Student: The target is Death on curing protein, from Bacilli: MNYLTIEEIIAMNYALIKRYSPREMIGVKDKSALEMTIAQPKQNVFDKELYPTVYDKAYILYFNLIKKHCFHNANKRTAVLALLVFLKRNGIELIVDKEELEEMTVAIAIDVVSKDEISAWIQSYAKKVT

The starting minibinder is: MSSSSSSLSFEEFEEKFEEFVETMPEPQRILARYYVRFGDEGEEYEEFLESLSDEELDELFDEVMERADIFFKPMLDRIFGRGR

In silico complex, binder last:
Amino acid sequence: MNYLTIEEIIAMNYALIKRYSPREMIGVKDKSALEMTIAQPKQNVFDKELYPTVYDKAYILYFNLIKKHCFHNANKRTAVLALLVFLKRNGIELIVDKEELEEMTVAIAIDVVSKDEISAWIQSYAKKVT
Amino acid sequence: MSSSSSSLSFEEFEEKFEEFVETMPEPQRILARYYVRFGDEGEEYEEFLESLSDEELDELFDEVMERADIFFKPMLDRIFGRGR
Repeated sequence: MNYLTIEEIIAMNYALIKRYSPREMIGVKDKSALEMTIAQPKQNVFDKELYPTVYDKAYILYFNLIKKHCFHNANKRTAVLALLVFLKRNGIELIVDKEELEEMTVAIAIDVVSKDEISAWIQSYAKKVT
Repeated sequence: MSSSSSSLSFEEFEEKFEEFVETMPEPQRILARYYVRFGDEGEEYEEFLESLSDEELDELFDEVMERADIFFKPMLDRIFGRGR
């Protein structure tokens, strides 16, 4: 399992702001939230992974980057890029159109989808690449 | 398991970023700290930056971003391959 690092997610935030909103503040608003967000896909409870599949790990990373407001700006865009990069590093391409991806991102932000719905949605659009 | 044992903690990343910022002249350092902030707001820098004309701010921003591109390039290359 190939996880994203803190420096890589910060670099994603930098690149997205530079490209799409270059005069917005870059960087970490809540470092505790970011540290927890990066650690949570690896979390164990009683020696059992809380997020056992790549789809569960992708879910919690994506969800928390949207909800925890780790960055000053571009939290939703950073969450989307982190989701795609995490999956791709683990041999998975997410085959979904931009509009539908944006709709899911907004749905998460306004609390109208459950954990199981998000994880299943990721899995339904995932294509293993070899 | 070779391992992402090379990944930085947040504190290690902060130290690297501060070392990088200290390589800049003072006007560039102010802008870098205002635009790339960890935790607290950069309120003490806002008045200085507001005192600049749009042209002065654009030039300073371009200088800082050119240096910031160098700092972030290794991470972005890992994310995107050769960058773009």

All structures and binding changes here are computed predictions, not laboratory measurements.

Round one makes D69→Y, L76→W and I79→K in binder helix 4. On the target, D69 bonds to Y14 and K18, L76 touches A11 and Y14, and I79 meets E8, M12 and V85. Are these substitutions likely to strengthen binding?

Tutor: No, they probably weaken it. The binder docks differently, with Y69 against target D111 and V112, W76 against target E103, A107 and V112, and K79 pairing with target E103. The added bulk and altered charges may fit the original site poorly.

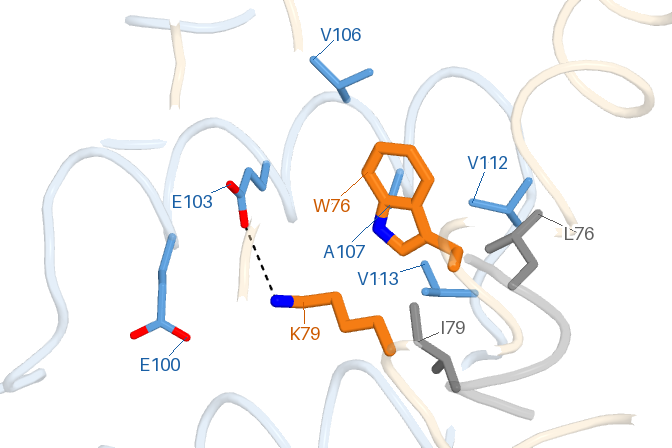
L76→W and I79→K near target E103, A107 and V112, with the old binder overlaid on the new pose; old side chains are gray, new ones orange and target residues blue. Only one of the repeated predictions is pictured each time, with dashes for its possible hydrogen bonds; the text goes by what most predictions agree on, which may be fewer bonds.

Student: F13, in binder helix 1, rests on target E7 and I10. Is the F13→I variant worse at binding than the start?

Tutor: Yes, it is predicted to be worse. Isoleucine keeps those neighbors and adds target I6, but binder A68 leaves target Y14 and binder F72 leaves target I10. The ring may help position helix 4.

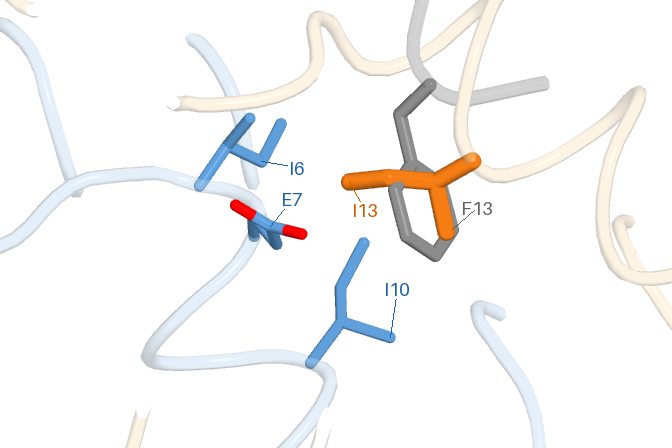
F13→I beside target I6, E7 and I10.

Student: Binder E14, also in helix 1, forms a salt bridge with target K31. Does E14→T tend to improve or spoil binding?

Tutor: It improves predicted binding greatly, and this variant becomes the current lead. T14 makes no lasting target contact, and binder F10 loses target E35, so the contacts don't explain the gain.

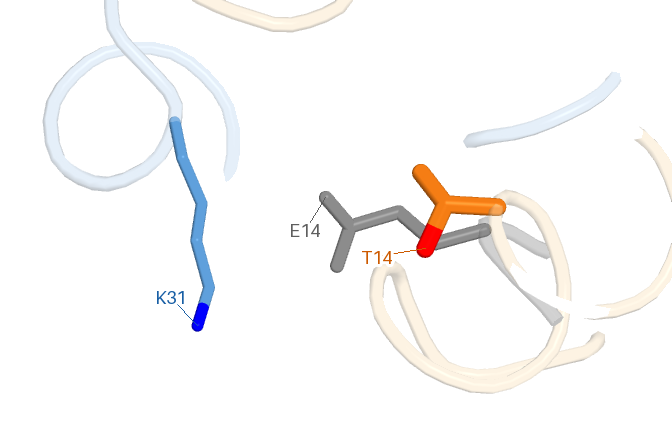
E14→T near target K31.

Student: Next come F10→L in helix 1, R37→P in the loop after helix 2, and M65→Y in helix 4. On the target, F10 touches I6, I10, V28 and K31; R37 touches M25 and H72 and pairs backbones with I26 and V28; and M65's backbone bonds to Y14. Is this combination predicted to strengthen binding?

Tutor: No, it is expected to weaken it. L10 loses target I10 and V28, and P37 only grazes target G27 and V28, although Y65 gains packing. Proline lacks a backbone NH to donate, which may contribute, but this round cannot separate the substitutions.

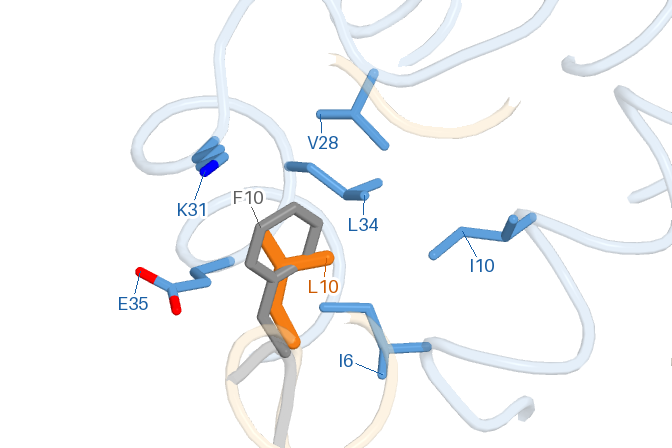
F10→L among target I6, I10, V28, K31 and E35.

Student: Binder loop residues S7 and V36 touch target T5 and I26 respectively, while L76 covers target A11, Y14 and A15. Is a variant with S7→N, V36→L and L76→W worse than the current lead?

Tutor: Yes, far worse in the prediction. N7 hardly reaches target T5, L36 adds target Y14, and W76 shifts to target A15 and L81. Tryptophan may be too bulky here, though it isn't tested alone.

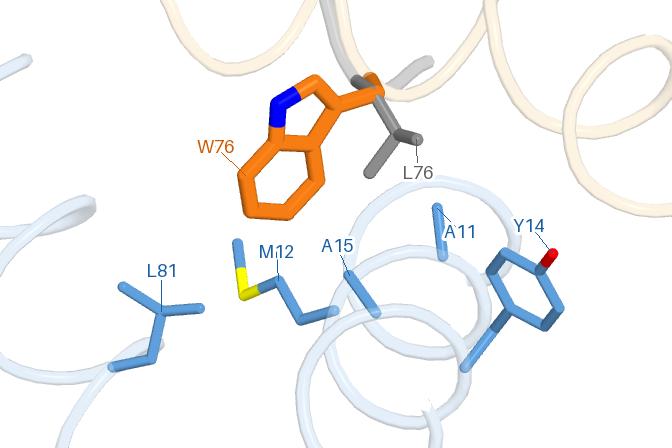
L76→W near target A11, Y14, A15 and L81.

Student: Would R37→V, where the binder loop pairs with target I26 and V28, improve or spoil binding?

Tutor: It is expected to spoil it badly. V37 has no stable target contact, and binder G39 loses its backbone bond to target V28. Branching next to the backbone may disturb this loop's shape.

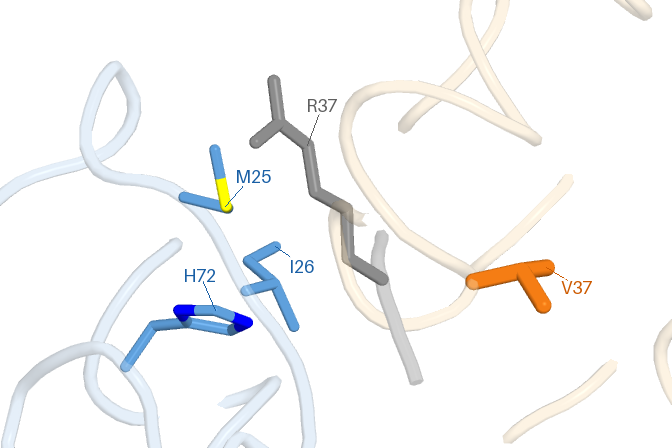
R37→V near target M25, I26 and H72.

Student: In the binder's loops, L8's backbone bonds to target E7, and G39's to target V28 and H72. F10 occupies the patch around target I6 and I10. Are L8→N, F10→V and G39→T likely to strengthen binding?

Tutor: No, they probably weaken it. Those backbone bonds disappear, and V10 trades target I6 and I10 for E35. Valine may be too short, and threonine may resist a conformation that glycine allows.

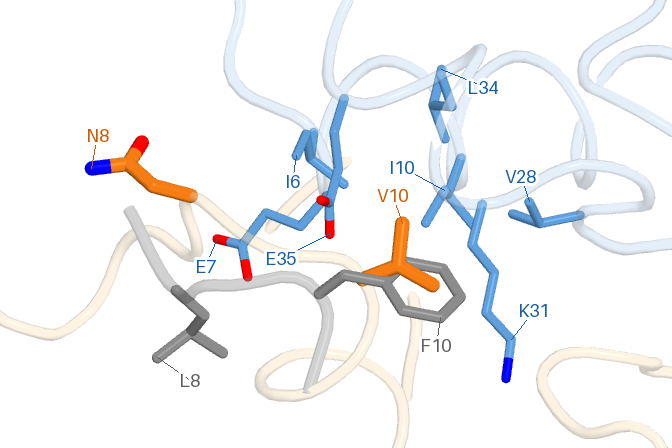
F10→V and L8→N near target I6, E7, I10 and E35.

Student: Now take L8→Y with L57→R and M75→V in helix 4. L8 bonds to target E7, L57 brushes target R23, and M75 lies on target E7 and A11. Is this variant worse?

Tutor: Yes, it is predicted to be far worse. The binder cannot be placed reliably, so there are no contacts to explain why.

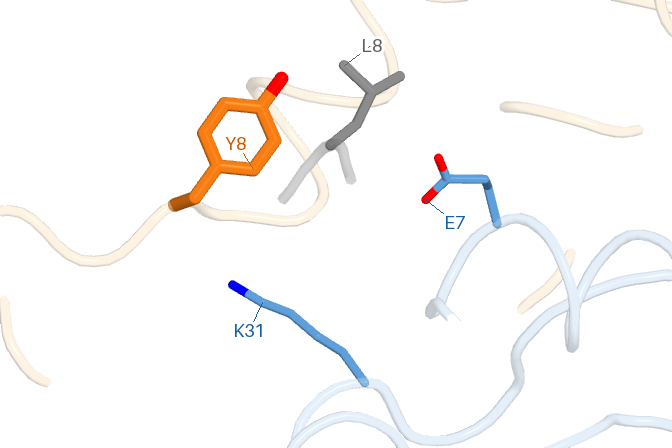
L8→Y near target E7 and K31, with the variant overlaid on the earlier pose.

Student: Along binder helix 4, F61 touches target P22 and R23, F72 touches target A11 and Y14, and R78 forms salt bridges with target E7 and E8. Do F61→W, F72→V and R78→K help or hurt?

Tutor: They hurt predicted binding severely, leaving no trustworthy arrangement. Resizing both aromatic residues could disrupt the helix's fit, but the cause is unresolved.

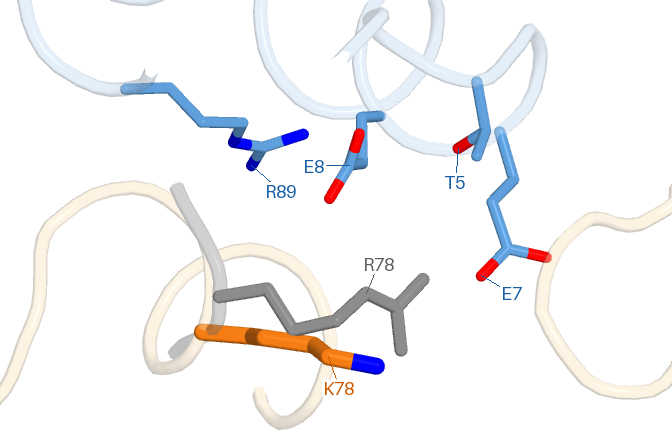
R78→K near target E7, E8 and R89.

Student: Binder F10 and F13 both touch target I10, and F72 meets target A11 and Y14. Are F10→L, F13→I and F72→Y likely to strengthen binding?

Tutor: No, they probably weaken it greatly, and the binder's placement is again uncertain. F13→I is already unfavorable alone; the others' shares are unknown.

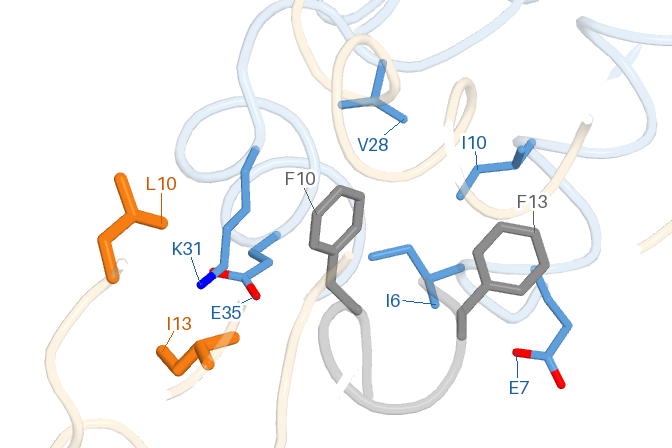
F10→L and F13→I near target I6, E7, I10 and V28, with the variant overlaid on the earlier pose.

Student: Is R37→P alone, replacing the arginine that lies against target M25 and H72, worse than the current lead?

Tutor: Yes, its modelled binding is far worse. P37 only skims target I10, G27 and V28, and its backbone pairing is gone, as proline's chemistry would suggest. The accompanying substitutions in round four may soften this loss.

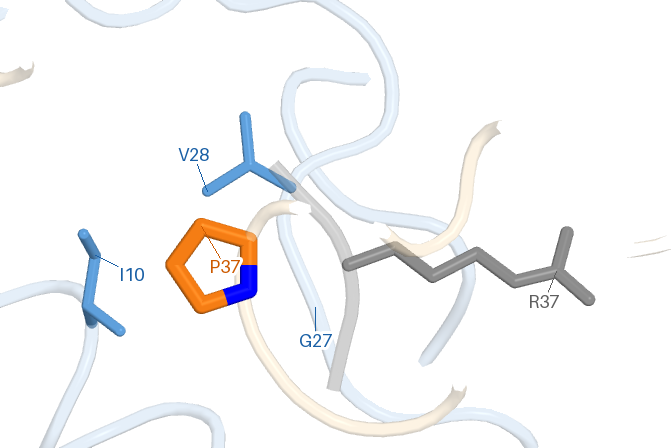
R37→P near target I10, G27 and V28, with the old binder overlaid on the new pose.

Student: In binder helix 4, M65 and A68 contact target Y14, while I79 meets target E8, M12 and V85. Do M65→Y, A68→L and I79→V tend to improve or spoil binding?

Tutor: They improve predicted binding, and all three join E14→T in the current lead. Y65 keeps its backbone bond, nestles against target Y14, K18, P22 and I26, and hydrogen-bonds to P22's backbone. L68 and V79 keep their predecessors' partners. Tyrosine's ring and hydroxyl plausibly suit this partly polar site, but the gain belongs to the combination.

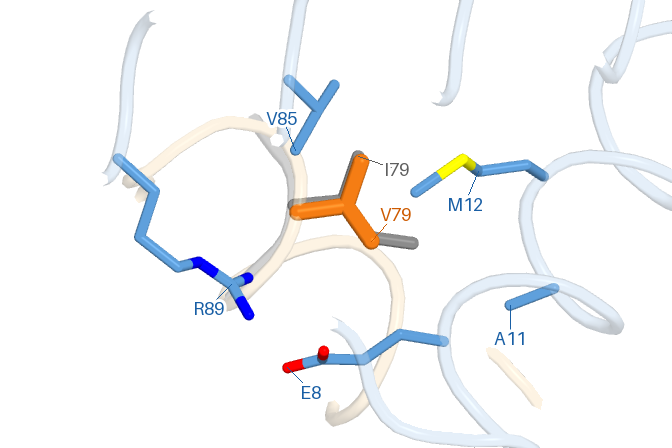
I79→V beside target E8, M12 and V85.

Student: Binder L8 contacts target E7. Y35, in helix 2, touches target R23 and, like binder R37, pairs with target I26's backbone. Are L8→F, Y35→R and R37→A likely to strengthen binding?

Tutor: No, they probably weaken it sharply. F8 adds target I6, R35 bonds to target R23's backbone, and the pairing survives. However, A37 loses target M25 and binder F38 loses target V28, suggesting that backbone pairing needs side-chain packing too.

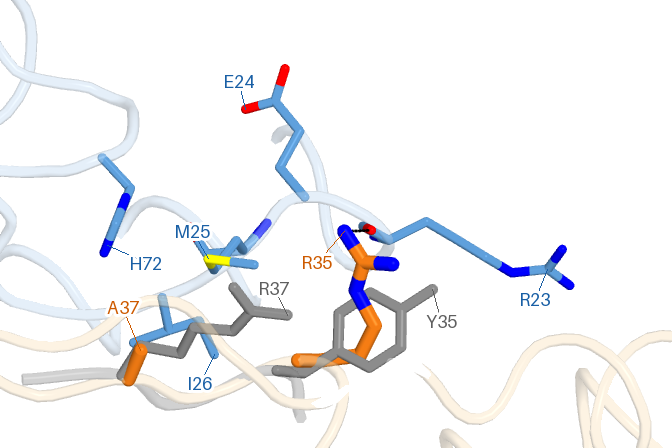
R37→A and Y35→R near target R23, M25 and I26.

Student: Binder R37 rests on target M25, Y65 spans target Y14 and P22, and M75 meets target E7 and A11. Is a variant with R37→E, Y65→A and M75→L worse?

Tutor: Yes, it is computed to be much worse. E37 keeps the backbone pairing but trades target M25 for H72, L75 keeps the same partners, and A65 retains only its backbone bond. Losing the ring or reversing the charge could each matter.

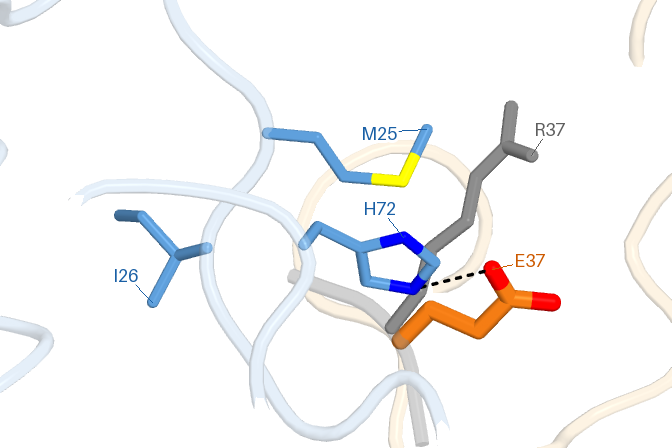
R37→E near target M25, I26 and H72.

Student: Does R37→Y alone, at that same contact with target M25, improve or spoil binding?

Tutor: It is predicted to spoil it. Y37 keeps its backbone bonds and touches target M25 and H72, but binder G39 loses its bond to target V28. Arginine's long, flexible chain may let the loop settle better.

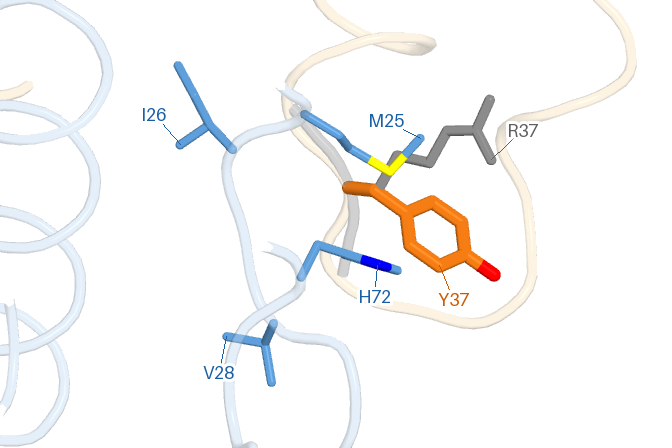
R37→Y beside target M25, I26, V28 and H72.

Student: Binder F10 now touches target I6, V28 and K31. Is F10→Y likely to strengthen binding?

Tutor: No, it is probably neutral, so the current lead keeps F10. Tyrosine meets the same residues, suggesting that the ring does the packing and the hydroxyl adds little.

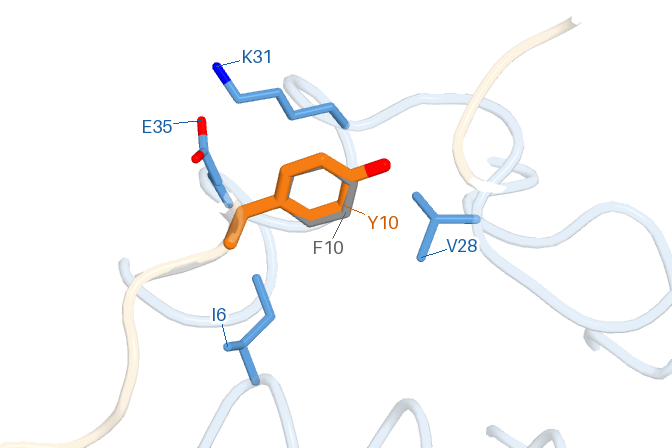
F10→Y beside target I6, V28 and K31.

Student: Binder E47, in helix 3, has no consistent target contact. Y65 lies on target Y14, K18, P22 and I26, and L76 on target A11, Y14 and A15. Do E47→D, Y65→S and L76→F help or hurt?

Tutor: They hurt predicted binding greatly. D47 stays uninvolved, S65 scarcely reaches target Y14 and K18, and F76 keeps only target A15. Reduced packing around target Y14 is a plausible cause.

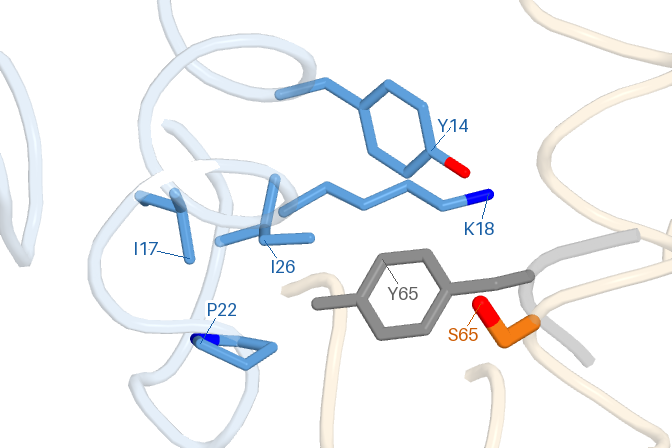
Y65→S near target Y14, K18, P22 and I26.

Student: Which design comes out best overall?

Tutor: The one carrying E14→T, M65→Y, A68→L and I79→V, with a confidently modelled interface and far better predicted binding than the start: MSSSSSSLSFEEFTEKFEEFVETMPEPQRILARYYVRFGDEGEEYEEFLESLSDEELDELFDEVYERLDIFFKPMLDRVFGRGR

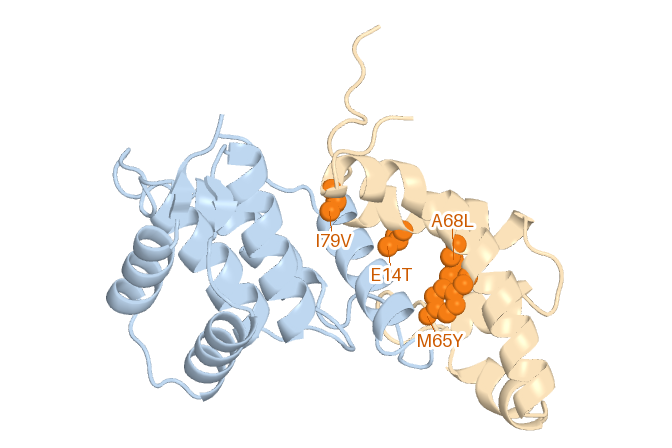
The final complex, with the target pale blue, the binder pale orange and side chains that differ from the start as orange spheres.

Student: What does this target want from a binder?

Tutor: The predictions favor hydrophobic coverage around target A11 and Y14, from aromatics at binder 65 and 72 and medium-sized L68, M75 and L76, with V79 and F80 extending it to target V85 and L81. Around that patch, binder D58, D69 and R78 complement target R23, K18 and the E7/E8 pair respectively. These preferences rest on contacts and combined substitutions, so individual contributions are uncertain.

They also favor a binder segment from 35 to 39 that pairs backbones with target I26 and V28, keeping arginine at 37 and probably glycine at 39. In binder helix 1, they favor phenylalanine or tyrosine at 10, phenylalanine at 13 and threonine over glutamate at 14.

They argue against proline, valine or tyrosine at binder 37 and isoleucine at 13, and, less certainly, against small residues at 65 or bulky rings at 76.